User: What is the target, and where does the minibinder sit on it?

Target sequence: MTSADPVYRILKGFEQKQEAAYPHAGSVEDPRDFRTVMKHIYEAGYIDAGKLTQAGQGYIQAYERRLNI

Starting binder: SLEDRLSRDDKIFLRYVRDLIRAIVRTNPGSPAAIRRQHRLLLRFIKKVFAEERADAGGGPKPTADQALLLRVIRQAMRNA

Here is the predicted structure of the unmutated complex.
């Protein structure tokens, strides 16, 4: 099942790798939304200083709990 | 500096792009060719993002002045990484 939530895809990329930078960019399959999604992520505090925050980890955990993954 | 001329929204976007630029260097130690390839792919993706933003706003095929400035800053960051 393909994830439809670009925020989750981007944050999961930071959680898993942080070493494969281009997969982060590729997690937003529609370029029209890319900047808006990234602005939201940084304004929400899910990423700070290039690292996943506790709030960002919480977002991932809530998403995965909802989907039983 | 060139960065100081960017809007607040463009500075936020630049922060994300810088994180990607640095991560590419970090994941390809000792491989300048791989770094250049990945930076080129990232730059191509960013240009695609800008083209879609222009299309949504009814703009033409050329980068706006703000987009051109941001691309210059991004290219400089790639060279300096």
């Amino acid at each position: 099942m393909t994830s439809a939530d670009p925020v989750y895809r981007i944050l999961k990329g930071f959680e898993q790798k942080q070493e494969a930078a281009y997969p982060h960019a590729g997690s937003v399959e529609d370029p029209r939304d890319f900047r808006t999604v990234m602005k939201h992520i940084y304004e929400a505090g899910y990423i700070d200083a290039g690292k996943l925050t506790q709030a960002g980890q919480g977002y991932i955990q809530a998403y995965e709990r909802r989907l039983n993954i | 500096s060139l960065e100081d001329r960017l809007s607040r929204d463009d500075k936020i976007f630049l922060r994300y792009v810088r994180d990607l630029i640095r991560a590419i260097v970090r994941t390809n130690p000792g491989s300048p060719a791989a770094i250049r390839r990945q930076h080129r792919l990232l730059l191509r993706f960013i240009k695609k993002v800008f083209a879609e933003e222009r299309a949504d706003a009814g703009g033409g095929p050329k980068p706006t002045a703000d987009q051109a400035l941001l691309l210059r800053v991004i290219r400089q960051a790639m060279r300096n990484a």

Expert: The target is a peptidoglycan binding-like domain-containing protein from Paenibacillus, or possibly one domain of it. Two binder helices cover a largely helical site, where target F34, M38 and Y42 lie among charged R32, R35, K39 and E43. Target loops contribute E19 through Y22, plus A49 and G50. All structures and outcomes here are predictions, untested by experiment.

User: Binder T27, in helix 1, touches target E19, and binder E52, in helix 2, touches target P31. Is the binder improved by T27K with E52A?

Expert: It appears so, by a large predicted margin, and both changes are kept. Binder K27 and R26 form salt bridges with target E19, while binder A52 meets target P31 and R32. Better charge pairing may explain the gain, but neither change can be credited alone.

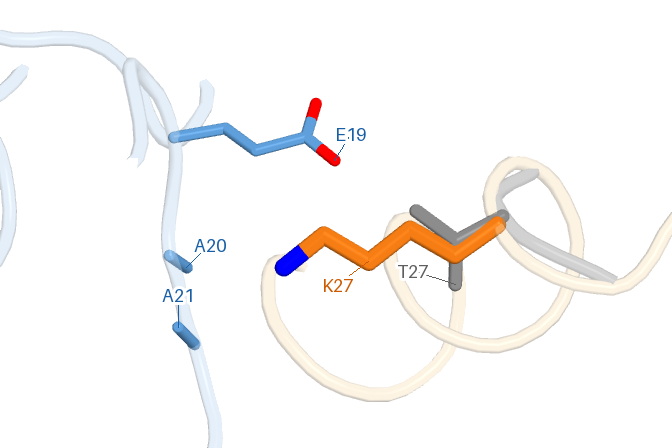
T27K near target E19, A20 and A21, with the old binder laid onto the new pose, the old side chain gray, the new orange and target residues blue. The close-ups each come from a single predicted structure, whose polar contacts are dashed; only those that persist from model to model count as bonds in the text.

User: Binder Y16, in helix 1, rests against target F34, M38 and Y42. True or false: relative to the best design so far, Y16L favors binding.

Expert: False; it is predicted to disfavor binding strongly, so tyrosine stays. Leucine reaches the same three residues, though binder L20 loses target A21 and binder F50 loses target R35. The local contacts do not explain so large a drop.

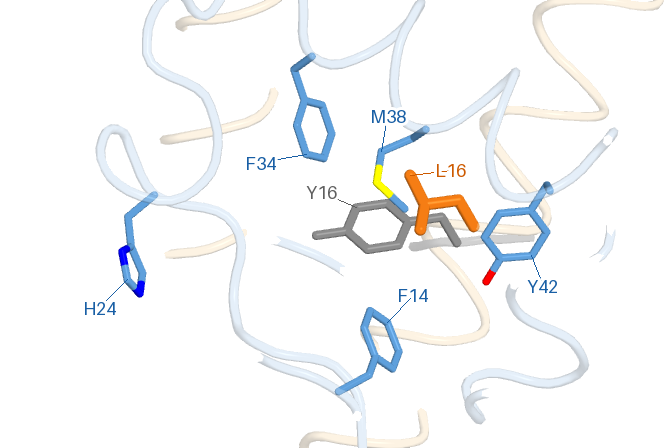
Y16L among target F14, H24, F34, M38 and Y42.

User: Binder F13, in helix 1, lies against target F34 and R35. Does F13S gain or lose affinity?

Expert: It loses predicted affinity and is dropped. Serine hydrogen-bonds to target R35 but gives up the ring's packing, and binder K27 loses target E19. A small polar group probably cannot replace that nonpolar surface.

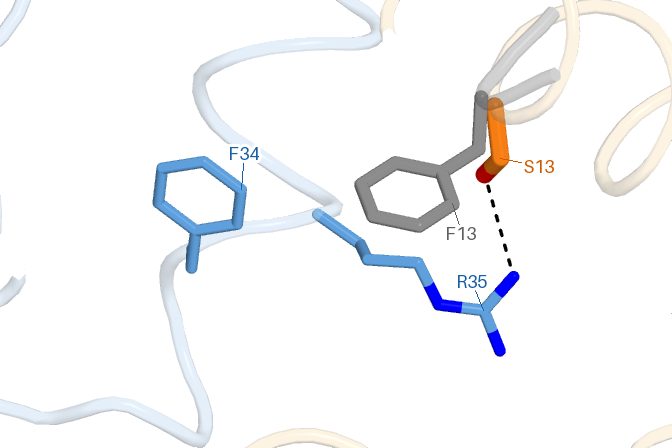
F13S beside target F34 and R35.

User: Binder Y16 contacts target F34, M38 and Y42, and binder D56, in helix 2, forms a salt bridge with target R32. Is Y16S with D56Q likely to hurt the interaction?

Expert: Yes, it is expected to hurt badly, and neither is kept. The binder shifts, serine misses target F34, and glutamine touches target R32 without the salt bridge. Reduced bulk and lost charge pairing could both contribute.

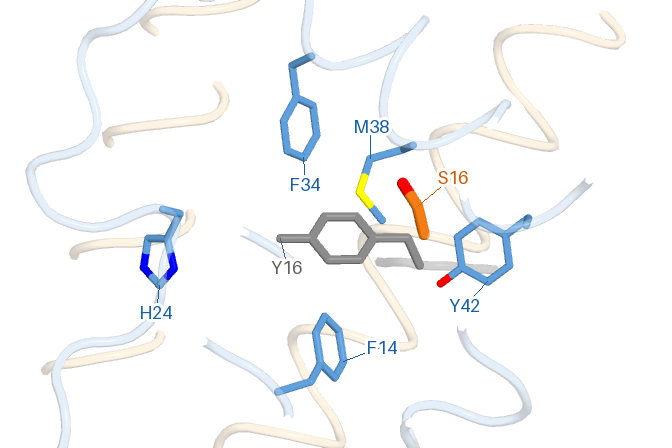
Y16S among target F14, H24, F34, M38 and Y42.

User: Binder A52 sits against target P31 and R32. Is the A52D version a better binder than the best design so far?

Expert: No, it is modelled as a poorer one, so alanine stays. Aspartate keeps target R32, loses P31 and lies close to the target's negative D30. Repulsion between the two acids is a likely cause.

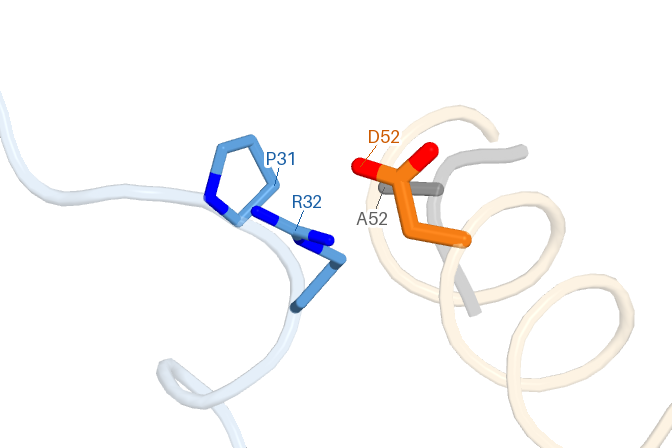
A52D beside target P31 and R32.

User: Binder L41, in helix 2, only grazes target Y22. What is the effect of L41F on binding?

Expert: Neutral, by prediction, so it is not adopted. Phenylalanine settles against target Y22 while binder F45 trades that residue for target P23, so contacts may simply be redistributed.

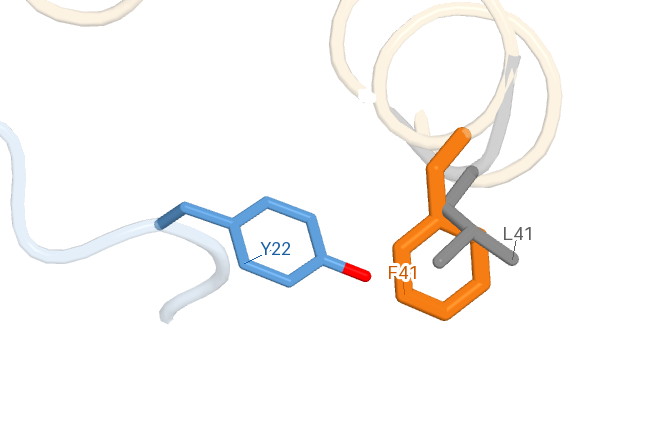
L41F beside target Y22.

User: Binder E53, in helix 2, lies along target R35 and forms a salt bridge with it. Is the binder improved by E53W?

Expert: It appears not; predicted binding worsens sharply, and glutamate stays. The variant cannot be placed reliably, so its contacts are unknown. Tryptophan removes the arginine's charge partner and may also be too bulky.

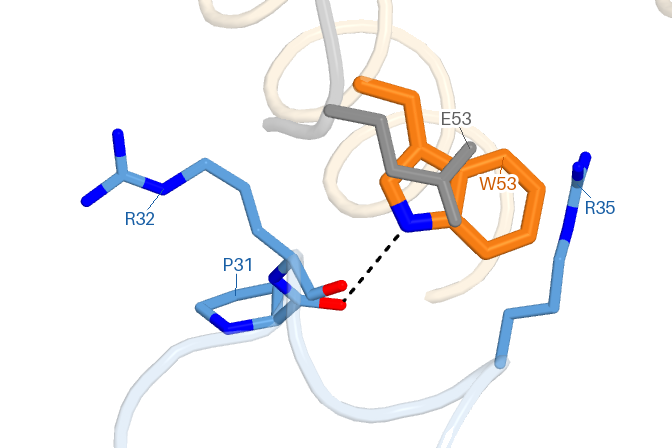
E53W near target P31, R32 and R35.

User: Back to binder Y16, against target F34, M38 and Y42. True or false: Y16I favors binding.

Expert: False; computed binding is about unchanged, and tyrosine is retained. The binder shifts, with isoleucine touching target M38 and Y42. Binder F45 and V49 gain target P31, and binder K27 hydrogen-bonds to the backbone of target K17. These gains may offset losses at target F34, K39 and E43. An aromatic ring thus seems dispensable, though the contrast with leucine suggests shape matters.

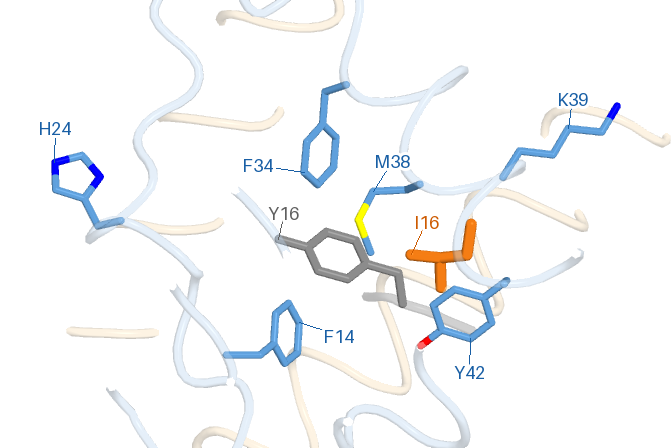
Y16I among target residues including F34, M38 and Y42.

User: Binder L20, in helix 1, touches target A20 and A21, and binder V49, in helix 2, touches target F34. Does L20F with V49A gain or lose affinity?

Expert: It loses a great deal of predicted affinity and is set aside. No dependable pose emerges. Phenylalanine might crowd the target loop, or alanine might leave a gap by target F34, but the effects cannot be separated.

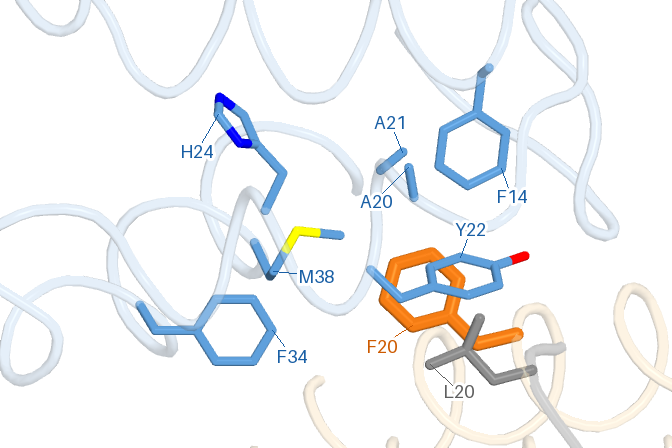
L20F near target residues including A20, A21 and Y22.

User: Is L20E, replacing that same leucine beside target A20 and A21, likely to hurt the interaction?

Expert: No, it is predicted to help, and this becomes the best design so far. Glutamate lies against target Y22 and hydrogen-bonds to its backbone, although binder K27 loses its salt bridge with target E19. Loops often leave backbone amides exposed, and satisfying one, which leucine's side chain cannot do, plausibly explains the gain.

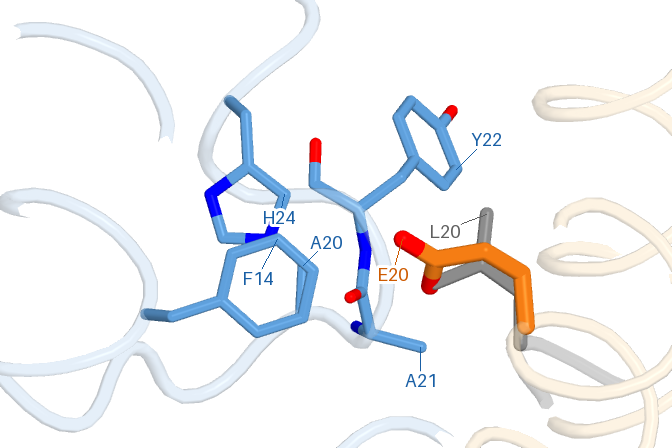
L20E near target F14, A20, A21, Y22 and H24.

User: Binder D19, in helix 1, hydrogen-bonds to target Y42 and the backbone of target G50. Binder L42, in helix 2, touches target Y22. Is the version with D19E and L42V a better binder?

Expert: No, it is modelled as far poorer, and neither change is kept. Glutamate holds the backbone bond but loses the one to target Y42, while valine makes no lasting target contact. Side-chain length could matter at either position.

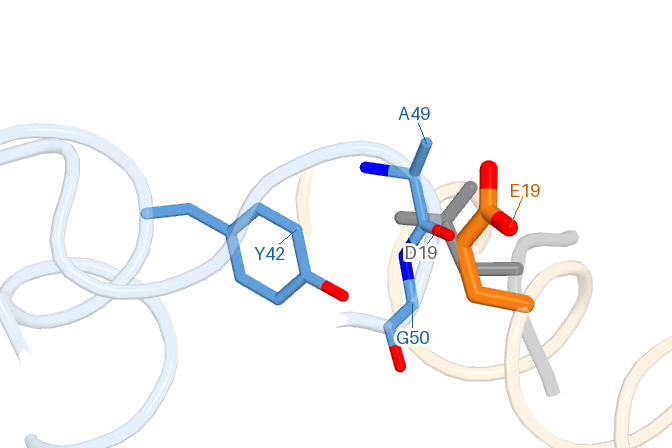
D19E beside target Y42, A49 and G50.

User: Binder V49 leans on target F34. What does V49I do to binding?

Expert: Neutral is the prediction, so valine stays. Isoleucine keeps target F34 and adds P31, suggesting there is room for an extra methyl group but little reward for it.

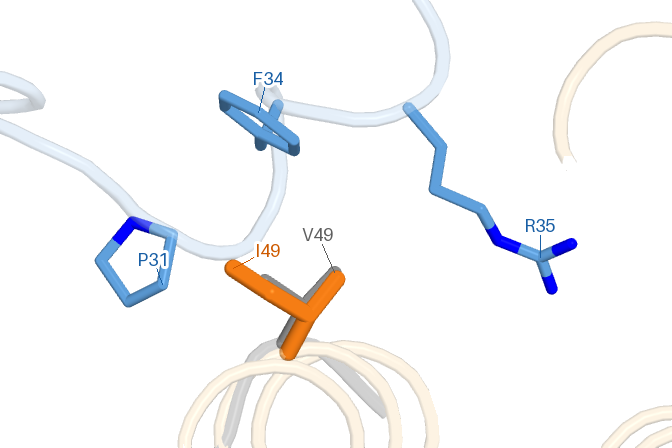
V49I near target P31, F34 and R35.

User: In the best design so far, binder L41 now rests on target Y22. Is the binder improved by L41A?

Expert: It appears not; predicted binding hardly changes, and leucine remains. Alanine has no consistent target contact. Since larger and smaller side chains both make little difference, this position is probably peripheral.

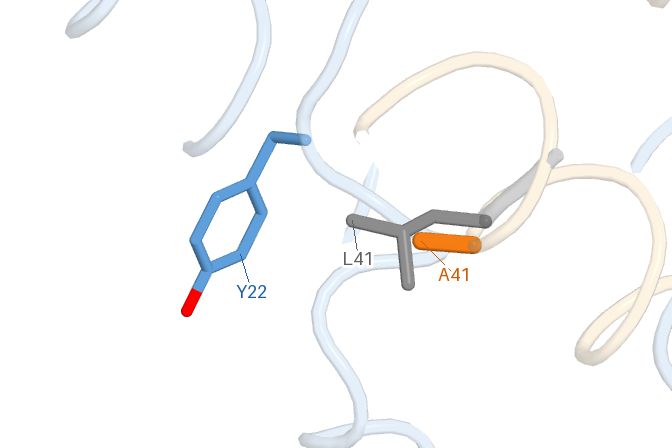
L41A beside target Y22.

User: In helix 1, binder F13 touches target F34 and R35, and binder R15 touches target Y42. True or false: F13E with R15M favors binding.

Expert: False; the pair is expected to weaken binding greatly and is dropped. Glutamate forms a salt bridge with target R35 but loses target F34, as does binder V49. Methionine still touches target Y42. Lost nonpolar packing would fit the F13S result, though R15M may share the blame.

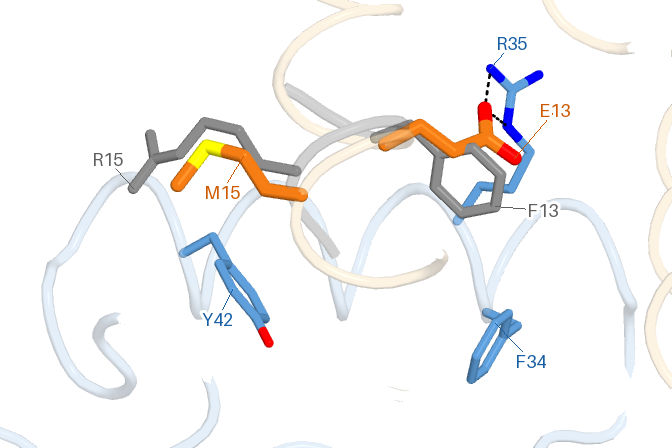
F13E and R15M near target F34, R35 and Y42.

User: Binder L42 contacts target Y22, and binder E53 pairs with target R35. Does L42I with E53Y gain or lose affinity?

Expert: Predicted affinity falls steeply, so neither is carried forward. The pose is too uncertain to read contacts from. As with E53W, an aromatic residue replaces a salt-bridging acid, which is a plausible cause, but L42I may contribute too.

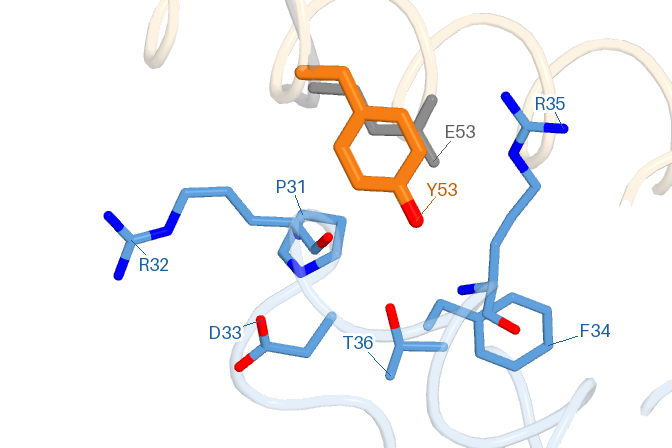
E53Y, laid onto the earlier design's pose, near target residues P31 through T36.

User: Binder I12, in helix 1, lies against target K39 and E43. Is I12N likely to hurt the interaction?

Expert: Yes, it is predicted to hurt, and isoleucine stays. Asparagine only brushes those residues. Lysine and glutamate have nonpolar stems beneath their charged tips, which isoleucine probably covers better.

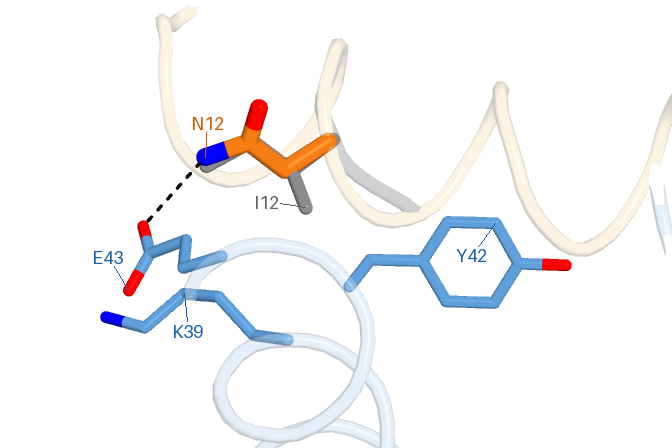
I12N near target K39, Y42 and E43.

User: Which design is best overall, and what does this target want from a binder?

Expert: The best carries L20E, T27K and E52A. It is predicted to bind far better than the start, with a confidently modelled interface.

Final binder: SLEDRLSRDDKIFLRYVRDEIRAIVRKNPGSPAAIRRQHRLLLRFIKKVFAAERADAGGGPKPTADQALLLRVIRQAMRNA

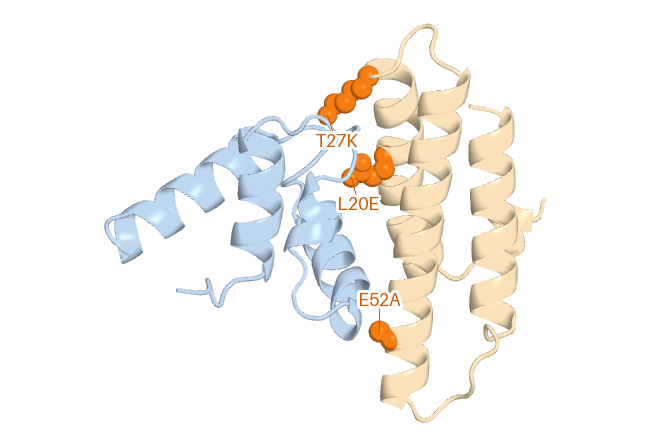
The whole final complex, with the target pale blue, the binder pale orange and side chains that differ from the start as orange spheres.

The predictions favor a nonpolar center: binder F13 against target F34 and R35, binder I12 along target K39 and E43, and binder Y16 against target F34, M38 and Y42. Isoleucine also serves at binder position 16, but leucine does not.

Around that center, they favor matched polar partners: binder E53 for target R35, binder E20 for the backbone of target Y22, and a small, uncharged binder A52 where aspartate would approach target D30. Binder D19, K27, L42 and D56 look worth keeping, though that evidence comes only from paired changes. Binder position 41 is permissive, and 49 accepts valine or isoleucine.

On the binder, the predictions argue against small polar residues at 12 and 13, aspartate at 52 and bulky aromatics at 53.